# Residue replacements in an antibody Fv modelled against BR63_02195

The target is the UPF0342 protein BR63_02195 from Clostridia, possibly a single domain of it.

Target sequence (residues cited without a chain prefix): MVYDKAHELAKALRFSPEYRQFKEAKEKISRNPESQKILEDFHKKQLEIQTMQMLGKEIPPEKMREYEKMSEILNYHPSVREFLQAEYKIAQMFADIQKILAEALDLELPKNE

Starting Fv, with heavy (HC) and light (LC) chains each numbered sequentially: VH: QVQLQESGPGLVAPSQSLSITCTVSGFSLVVASVNWVRQPPGKGLEWLGMIYWNGITGYNSALKSRLSISKDNSKSQVFLKMNSLHTDDTARYYCARLLLSELRYWGQGTTLTVSS VL: DIVLTQSPASLSASVGETVTITCRASGNINSYLAWYQQKQGKSPQLLVYYASNLADGVPSRFSGSGSGTQYSLKINSLQPEDFGSYYCQHHNGFSRTFGGGTKLEIK

Folding the sequences together gives this model.
Amino acid sequence: MVYDKAHELAKALRFSPEYRQFKEAKEKISRNPESQKILEDFHKKQLEIQTMQMLGKEIPPEKMREYEKMSEILNYHPSVREFLQAEYKIAQMFADIQKILAEALDLELPKNE
Amino acid sequence: QVQLQESGPGLVAPSQSLSITCTVSGFSLVVASVNWVRQPPGKGLEWLGMIYWNGITGYNSALKSRLSISKDNSKSQVFLKMNSLHTDDTARYYCARLLLSELRYWGQGTTLTVSS
Amino acid sequence: DIVLTQSPASLSASVGETVTITCRASGNINSYLAWYQQKQGKSPQLLVYYASNLADGVPSRFSGSGSGTQYSLKINSLQPEDFGSYYCQHHNGFSRTFGGGTKLEIK
């Protein structure tokens, strides 16, 4: 019963416009090694900063400068920017689903502070 | 050319809620972070909060219980919401883009008056 | 929980003078301090970041210095366009704090 509903949810996600956009954007990047490298390097910088945020640590200005210089380069790489936008939408959907489940079970979610 | 523009209701009664929209152009919210700052008439700057590119938010601790910042990347909009308004919330409200760890681009600001 | 104390709160000076504005932090901020200028009726603009680096387009007559808990903004050879308010600002990745401001008036 529960796992049948979970599989139905997974199917709905696979047919969502958000997932289709993500897959299409991913395929565009896979055809361009320069775009793949830019995205990979950009994700590493995002992860460094996100980890510091999750640990409650200060973000050194040098790390922010490096990230933000890379983000300016994305103005010249729209396929990477489109992928990041589609990726954000998928992550947002997952967060919304987690919130729905937590509220249904009266679970507390970690507060964003 | 980076631009930010705030829009809000102008005049609101006490105890009501505020919603101000920051519309941006020349950069993408999917990779950029935006801050909110206000300035009461004749007074200094007060940081309200921010939203990072990944949706994580931070708030001024004194105002945190009344504030909510959100965004819509596809519309290039950032939203500031504040509940339970007081006359002390009368101020000019700015949004600003974080770049190289500093607030390097600011909107012109929008004035909110909280009065009955 | 860092508090920034700016002094003086207001300052009058003549064109050509050199002025210094100070900002004291309630604890060590490791040079994560910026200075913003706000001209009458305008939005704030970044002058100095990381205590001593000039933002692009800022005249070299502006300089920032300091470390630990004590920081200064110096304006050499004051020009008529320099009047307005100046704010120091600290951040730690979670929040930002502005000093109370210094109003600079030209005699």

All structures and outcomes here are computed predictions, and none is measured.

Design 1. The starting Fv, the first reference, receives HC Y52S/R97V. In CDR-H2, HC Y52 rests against target I59, and in CDR-H3, HC R97 forms a salt bridge with target E72. Introducing the pair is predicted to lower binding sharply. No reliable pose emerges. Losing the ring, the charge or both may be responsible.

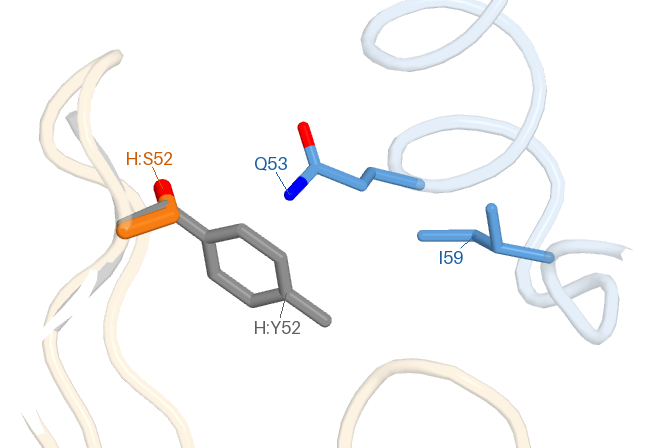
HC Y52S overlaid on the reference pose, with the old side chain gray, the new one orange and target Q53 and I59 blue. Throughout, dashed lines are the polar contacts of just the one model drawn; some don't hold up in repeat predictions, and the text doesn't count them.

Design 2. HC L100H/LC F94E alters both CDR3 loops. HC L100 lies against R65 and hydrogen-bonds through its backbone to E68, while LC F94 contacts G56 and K57. This binder underperforms the reference in prediction. Its pose is uncertain, so neither polar replacement can be singled out.

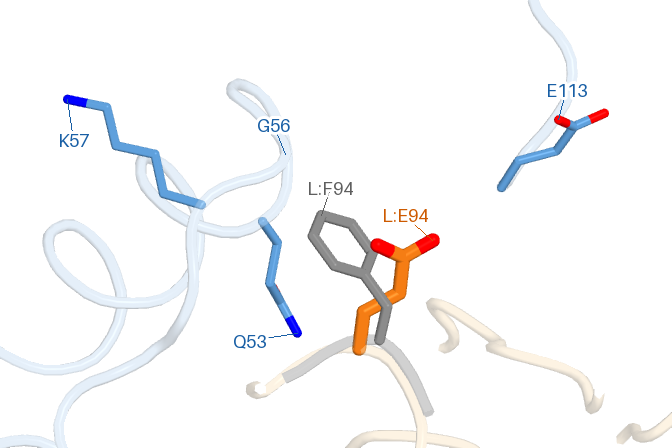
LC F94E overlaid on the reference pose, near target Q53, G56, K57 and E113.

Design 3. HC S28A/A32N lies in CDR-H1, where HC S28 touches R81 and HC A32 has no stable partner. The variant is predicted to be affinity-enhancing and becomes the reference. The alanine keeps the R81 contact, the asparagine grazes S71 and E72, and LC N92 gains a backbone hydrogen bond with I59. Such small local changes do not clearly explain the gain.

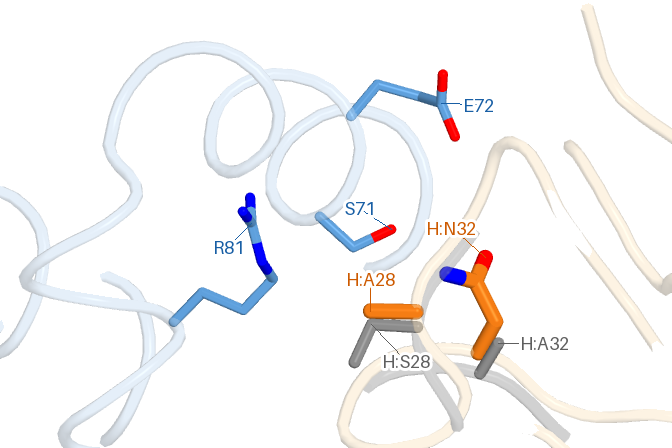
HC S28A/A32N with target S71, E72 and R81.

Design 4. In HC Y52F/L99N, the original tyrosine now contacts M64, and the CDR-H3 leucine lies against E72. Compared with the reference, the variant's computed binding is better, and both replacements are carried forward. The phenylalanine stays on M64, the asparagine hydrogen-bonds to E72, and LC F94 leaves K57. A nonpolar ring beside methionine and an amide beside carboxylate are both plausible matches, though their contributions cannot be separated.

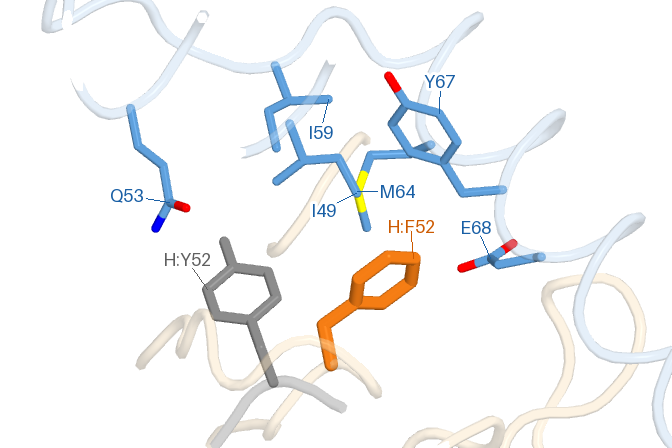
HC Y52F among target I49, Q53, I59, M64 and Y67.

Design 5. HC V31L/S101G changes a CDR-H1 valine seated on F42 and L74, and a CDR-H3 serine whose backbone bonds to E68. The predicted result is roughly neutral, and the reference stands. The leucine keeps both hydrophobic contacts, reaches R81 and makes a backbone hydrogen bond to Y67. Glycine preserves the E68 bond, which needs no side chain.

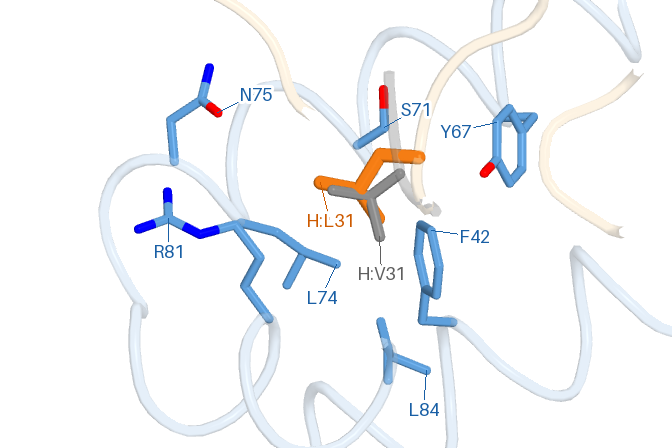
HC V31L with target F42, Y67, L74 and R81.

Design 6. HC W53L/LC G93V replaces a CDR-H2 tryptophan lying on I49 and Y67, and a CDR-L3 glycine with no lasting contact. Introducing them is expected to weaken binding greatly. The leucine touches F42 and Y67 but misses I49, and HC V31 loses F42. The new valine meets P61, M64 and R65. Leucine may be too small to stand in for the indole, or valine may crowd its loop.

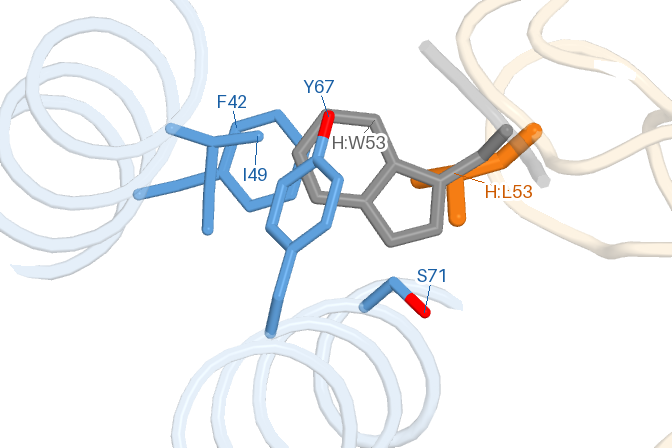
HC W53L with target F42, I49, Y67 and S71.

Design 7. HC V31T acts alone on the valine that contacts F42 and L74. This binder falls far below the reference in prediction, and no dependable pose is found. Threonine resembles valine in shape but trades a methyl for a hydroxyl, so the likely cost is polarity on a hydrophobic patch.

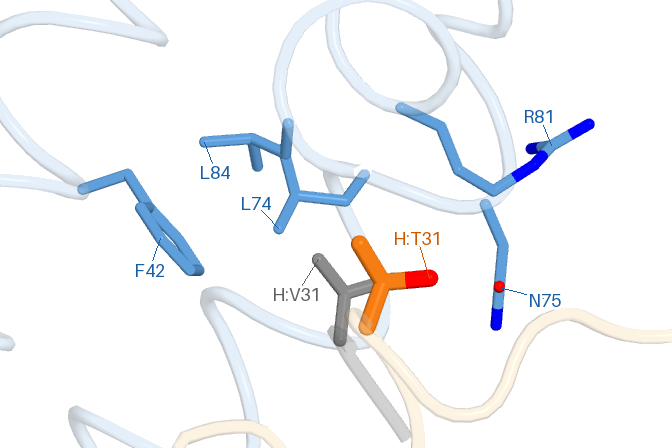
HC V31T with target F42, L74, R81 and L84.

Design 8. HC N32S/L98H changes an asparagine without a steady partner and a CDR-H3 leucine resting on E68. The variant is predicted to be affinity-lowering. The serine likewise finds no partner, and the histidine still touches E68, so the contacts leave the decline unexplained.

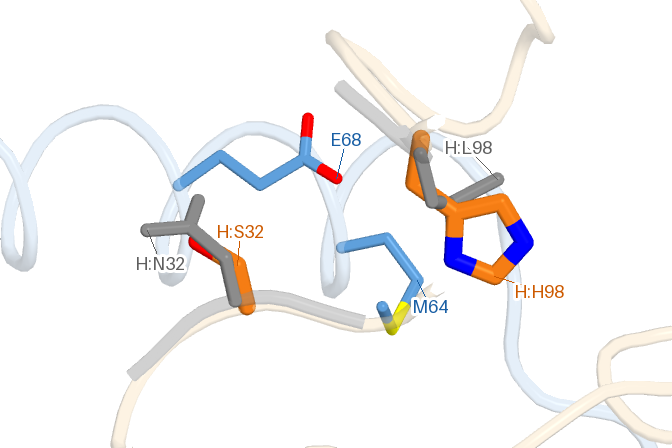
HC N32S/L98H near target M64 and E68, with the old binder overlaid on the new pose.

Design 9. LC F94S replaces a CDR-L3 ring that by now only brushes I59. Against the reference, modelled binding is judged better, and this design takes its place. The serine makes no steady contact, but nearby LC N92 gains a hydrogen bond to E58. Removing an underused bulky group may let the loop settle.

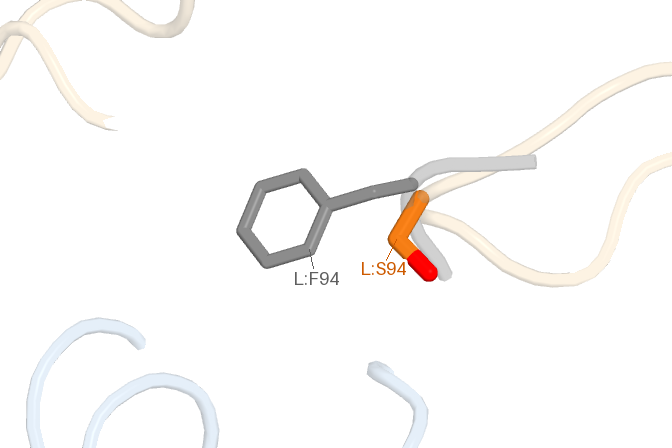
LC F94S, with the old binder overlaid on the new pose and no target residue close enough to draw.

Design 10. LC H91D replaces the CDR-L3 histidine that lies against P61. The predicted result is a large setback. The aspartate forms a salt bridge and a backbone hydrogen bond with R65, but the pose shifts, and HC V31 loses F42 and its bond to Y67 while making new contacts around S71 and R81. The ion pair apparently cannot compensate for the lost P61 contact and disturbed seating.

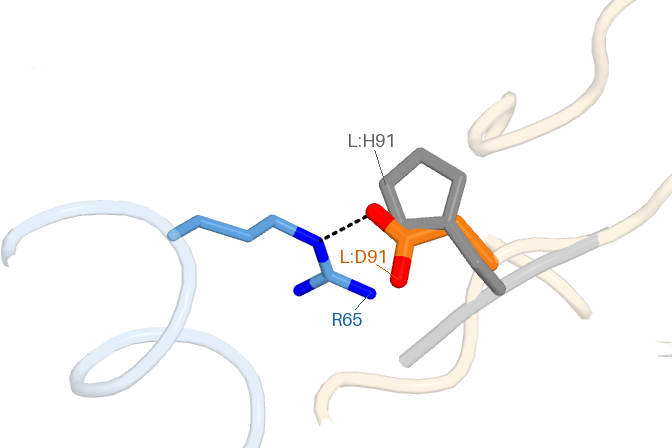
LC H91D with target R65, the old binder overlaid on the new pose.

Design 11. HC W53I/LC H91L replaces the tryptophan spanning I49, M64 and Y67, and the histidine on P61. Introducing both is predicted to reduce binding severely. The isoleucine reaches only F42 and Y67, the leucine has no stable contact, and in the shifted pose HC R97 loses its E72 salt bridge. Either ring may be needed to position the Fv.

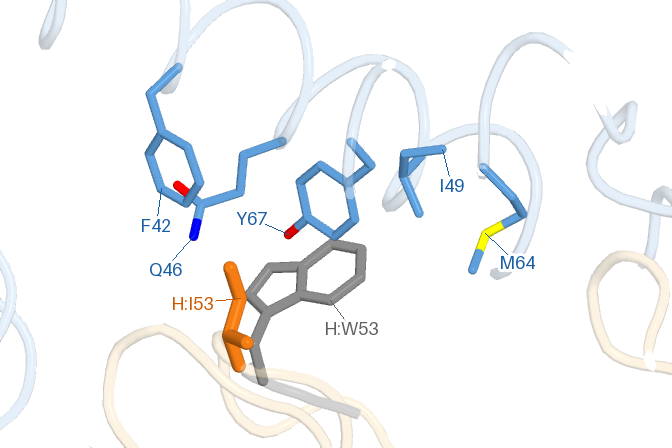
HC W53I with target F42, I49, M64 and Y67.

Design 12. HC I56N changes a CDR-H2 isoleucine leaning on Q53. This binder performs about like the reference in prediction and is not adopted. The asparagine keeps that contact and adds a hydrogen bond to Q53, while HC N54 reaches Q50. The polar gain may simply offset lost nonpolar surface.

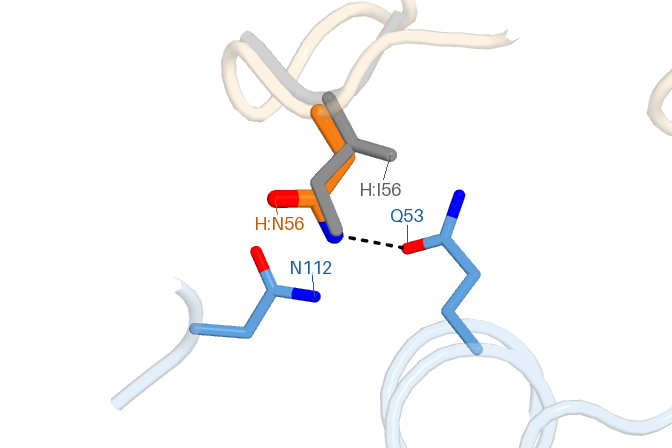
HC I56N with target Q53 and N112.

Design 13. In HC V31T/LC Y32N, the original valine contacts F42, S71 and L74, with a backbone bond to Y67. The CDR-L1 tyrosine covers P61 and E62 and hydrogen-bonds to the latter. The variant is predicted to be strongly affinity-lowering. Threonine keeps L74 and bonds through its backbone to S71, but loses F42 and Y67. Asparagine retains only P61. Because HC V31T is harmful alone, the cost of LC Y32N is unclear.

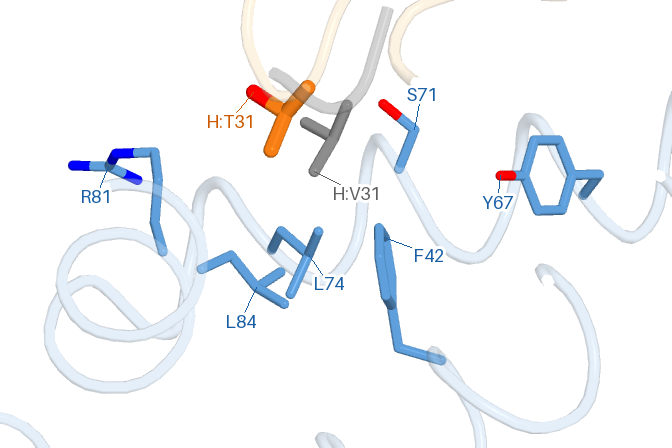
HC V31T with target F42, Y67, S71 and L74.

Design 14. HC V31T/N99G changes the same valine along with the asparagine that hydrogen-bonds to E72. Set against the reference, computed binding is much worse. Glycine gives up that bond and merely skims E68. Threonine keeps F42, L74 and the Y67 bond here, suggesting that occupying the patch is insufficient without a nonpolar side chain, although the lost E72 bond may also count.

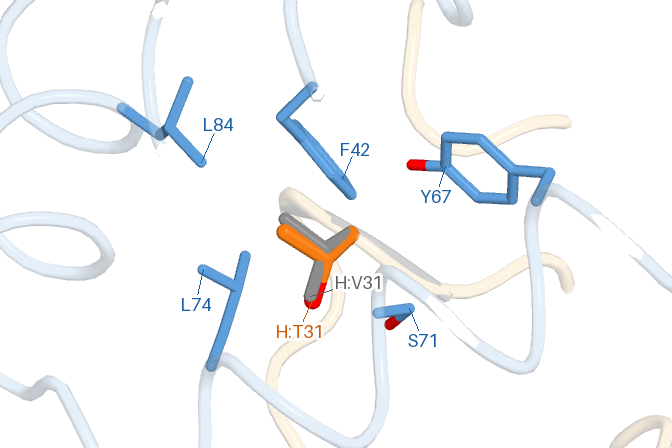
HC V31T beside target F42, Y67, L74 and L84.

Design 15. HC T57H/L100W replaces a CDR-H2 threonine hydrogen-bonded to N112, and the leucine lying along R65, E68 and K69. The prediction is a major setback. Histidine finds no steady partner, and tryptophan sits on K69 and E72, its backbone bond moving from E68 to E72. The pose shifts and HC V31 leaves F42. The bulky indole may push the Fv along the helix, though the lost N112 bond could contribute.

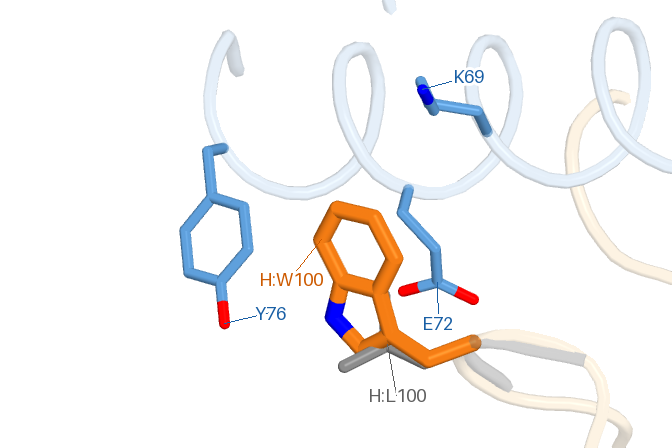
HC L100W with target K69, E72 and Y76, the old binder overlaid on the new pose.

Design 16. HC I56V/L98K alters the residues resting on Q53 and E68, respectively. Introducing the pair is expected to lower binding. Valine keeps Q53, lysine forms a salt bridge with E68, and LC G93 gains a backbone bond with I59. However, HC N99, HC L100 and HC S101 lose hydrogen bonds to E72, E68 and P61, respectively. Replacing the leucine may unsettle CDR-H3.

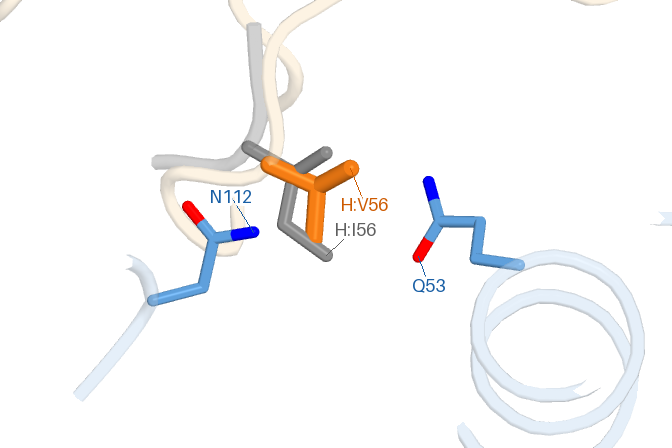
HC I56V with target Q53 and N112.

Design 17. HC L98N/LC G93V changes the leucine on E68 and a glycine that only grazes I59 and M64. This binder substantially underperforms the reference in prediction. Asparagine has no stable contact, while valine meets Q53 and G56 and bonds through its backbone to E58. The pose shifts, separating HC F52 from I59, HC W53 from M64 and HC N54 from Q53. Either replacement could be the cause, since both positions fare poorly in other pairings.

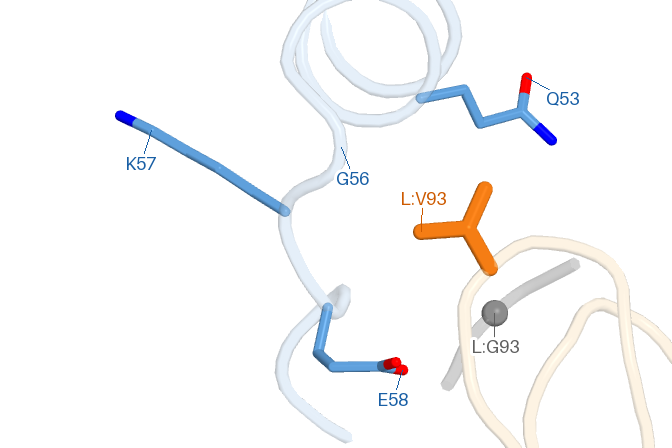
LC G93V with target Q53, G56, K57 and E58, the old binder overlaid on the new pose.

The best overall is design 9, carrying HC S28A/A32N/Y52F/L99N and LC F94S. It is predicted to bind far better than the starting Fv, with a confidently modelled interface.

Final sequence: VH: QVQLQESGPGLVAPSQSLSITCTVSGFALVVNSVNWVRQPPGKGLEWLGMIFWNGITGYNSALKSRLSISKDNSKSQVFLKMNSLHTDDTARYYCARLNLSELRYWGQGTTLTVSS VL: DIVLTQSPASLSASVGETVTITCRASGNINSYLAWYQQKQGKSPQLLVYYASNLADGVPSRFSGSGSGTQYSLKINSLQPEDFGSYYCQHHNGSSRTFGGGTKLEIK

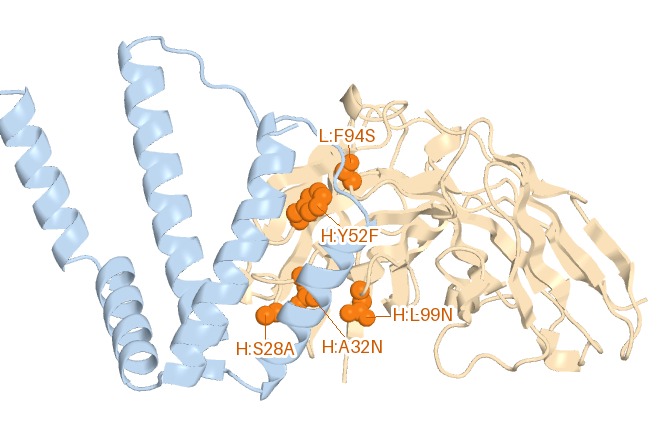
The final complex, with the target pale blue, the binder pale orange and side chains that differ from the start as orange spheres.

For this largely helical site, the predictions favor nonpolar side chains on two patches. Target F42 and L74 suit valine, or perhaps leucine, at HC 31, while I49, I59, M64 and Y67 suit the rings of HC F52 and HC W53. Acidic E72 pairs with HC R97 and HC N99, and E68 with the CDR-H3 backbone, flanked by leucines at HC 98 and HC 100. LC H91 and LC Y32 cover P61. A small residue is favored at LC 94, and HC 56 accepts isoleucine or asparagine.

The predictions most clearly disfavor threonine at HC 31 and aspartate at LC 91. Paired replacements also caution against aliphatic residues at HC 53, polar ones at HC 98, tryptophan at HC 100 and valine at LC 93. Both designs that add a salt bridge lose established contacts and fare worse, so preserving the existing fit appears to matter more than adding an ion pair.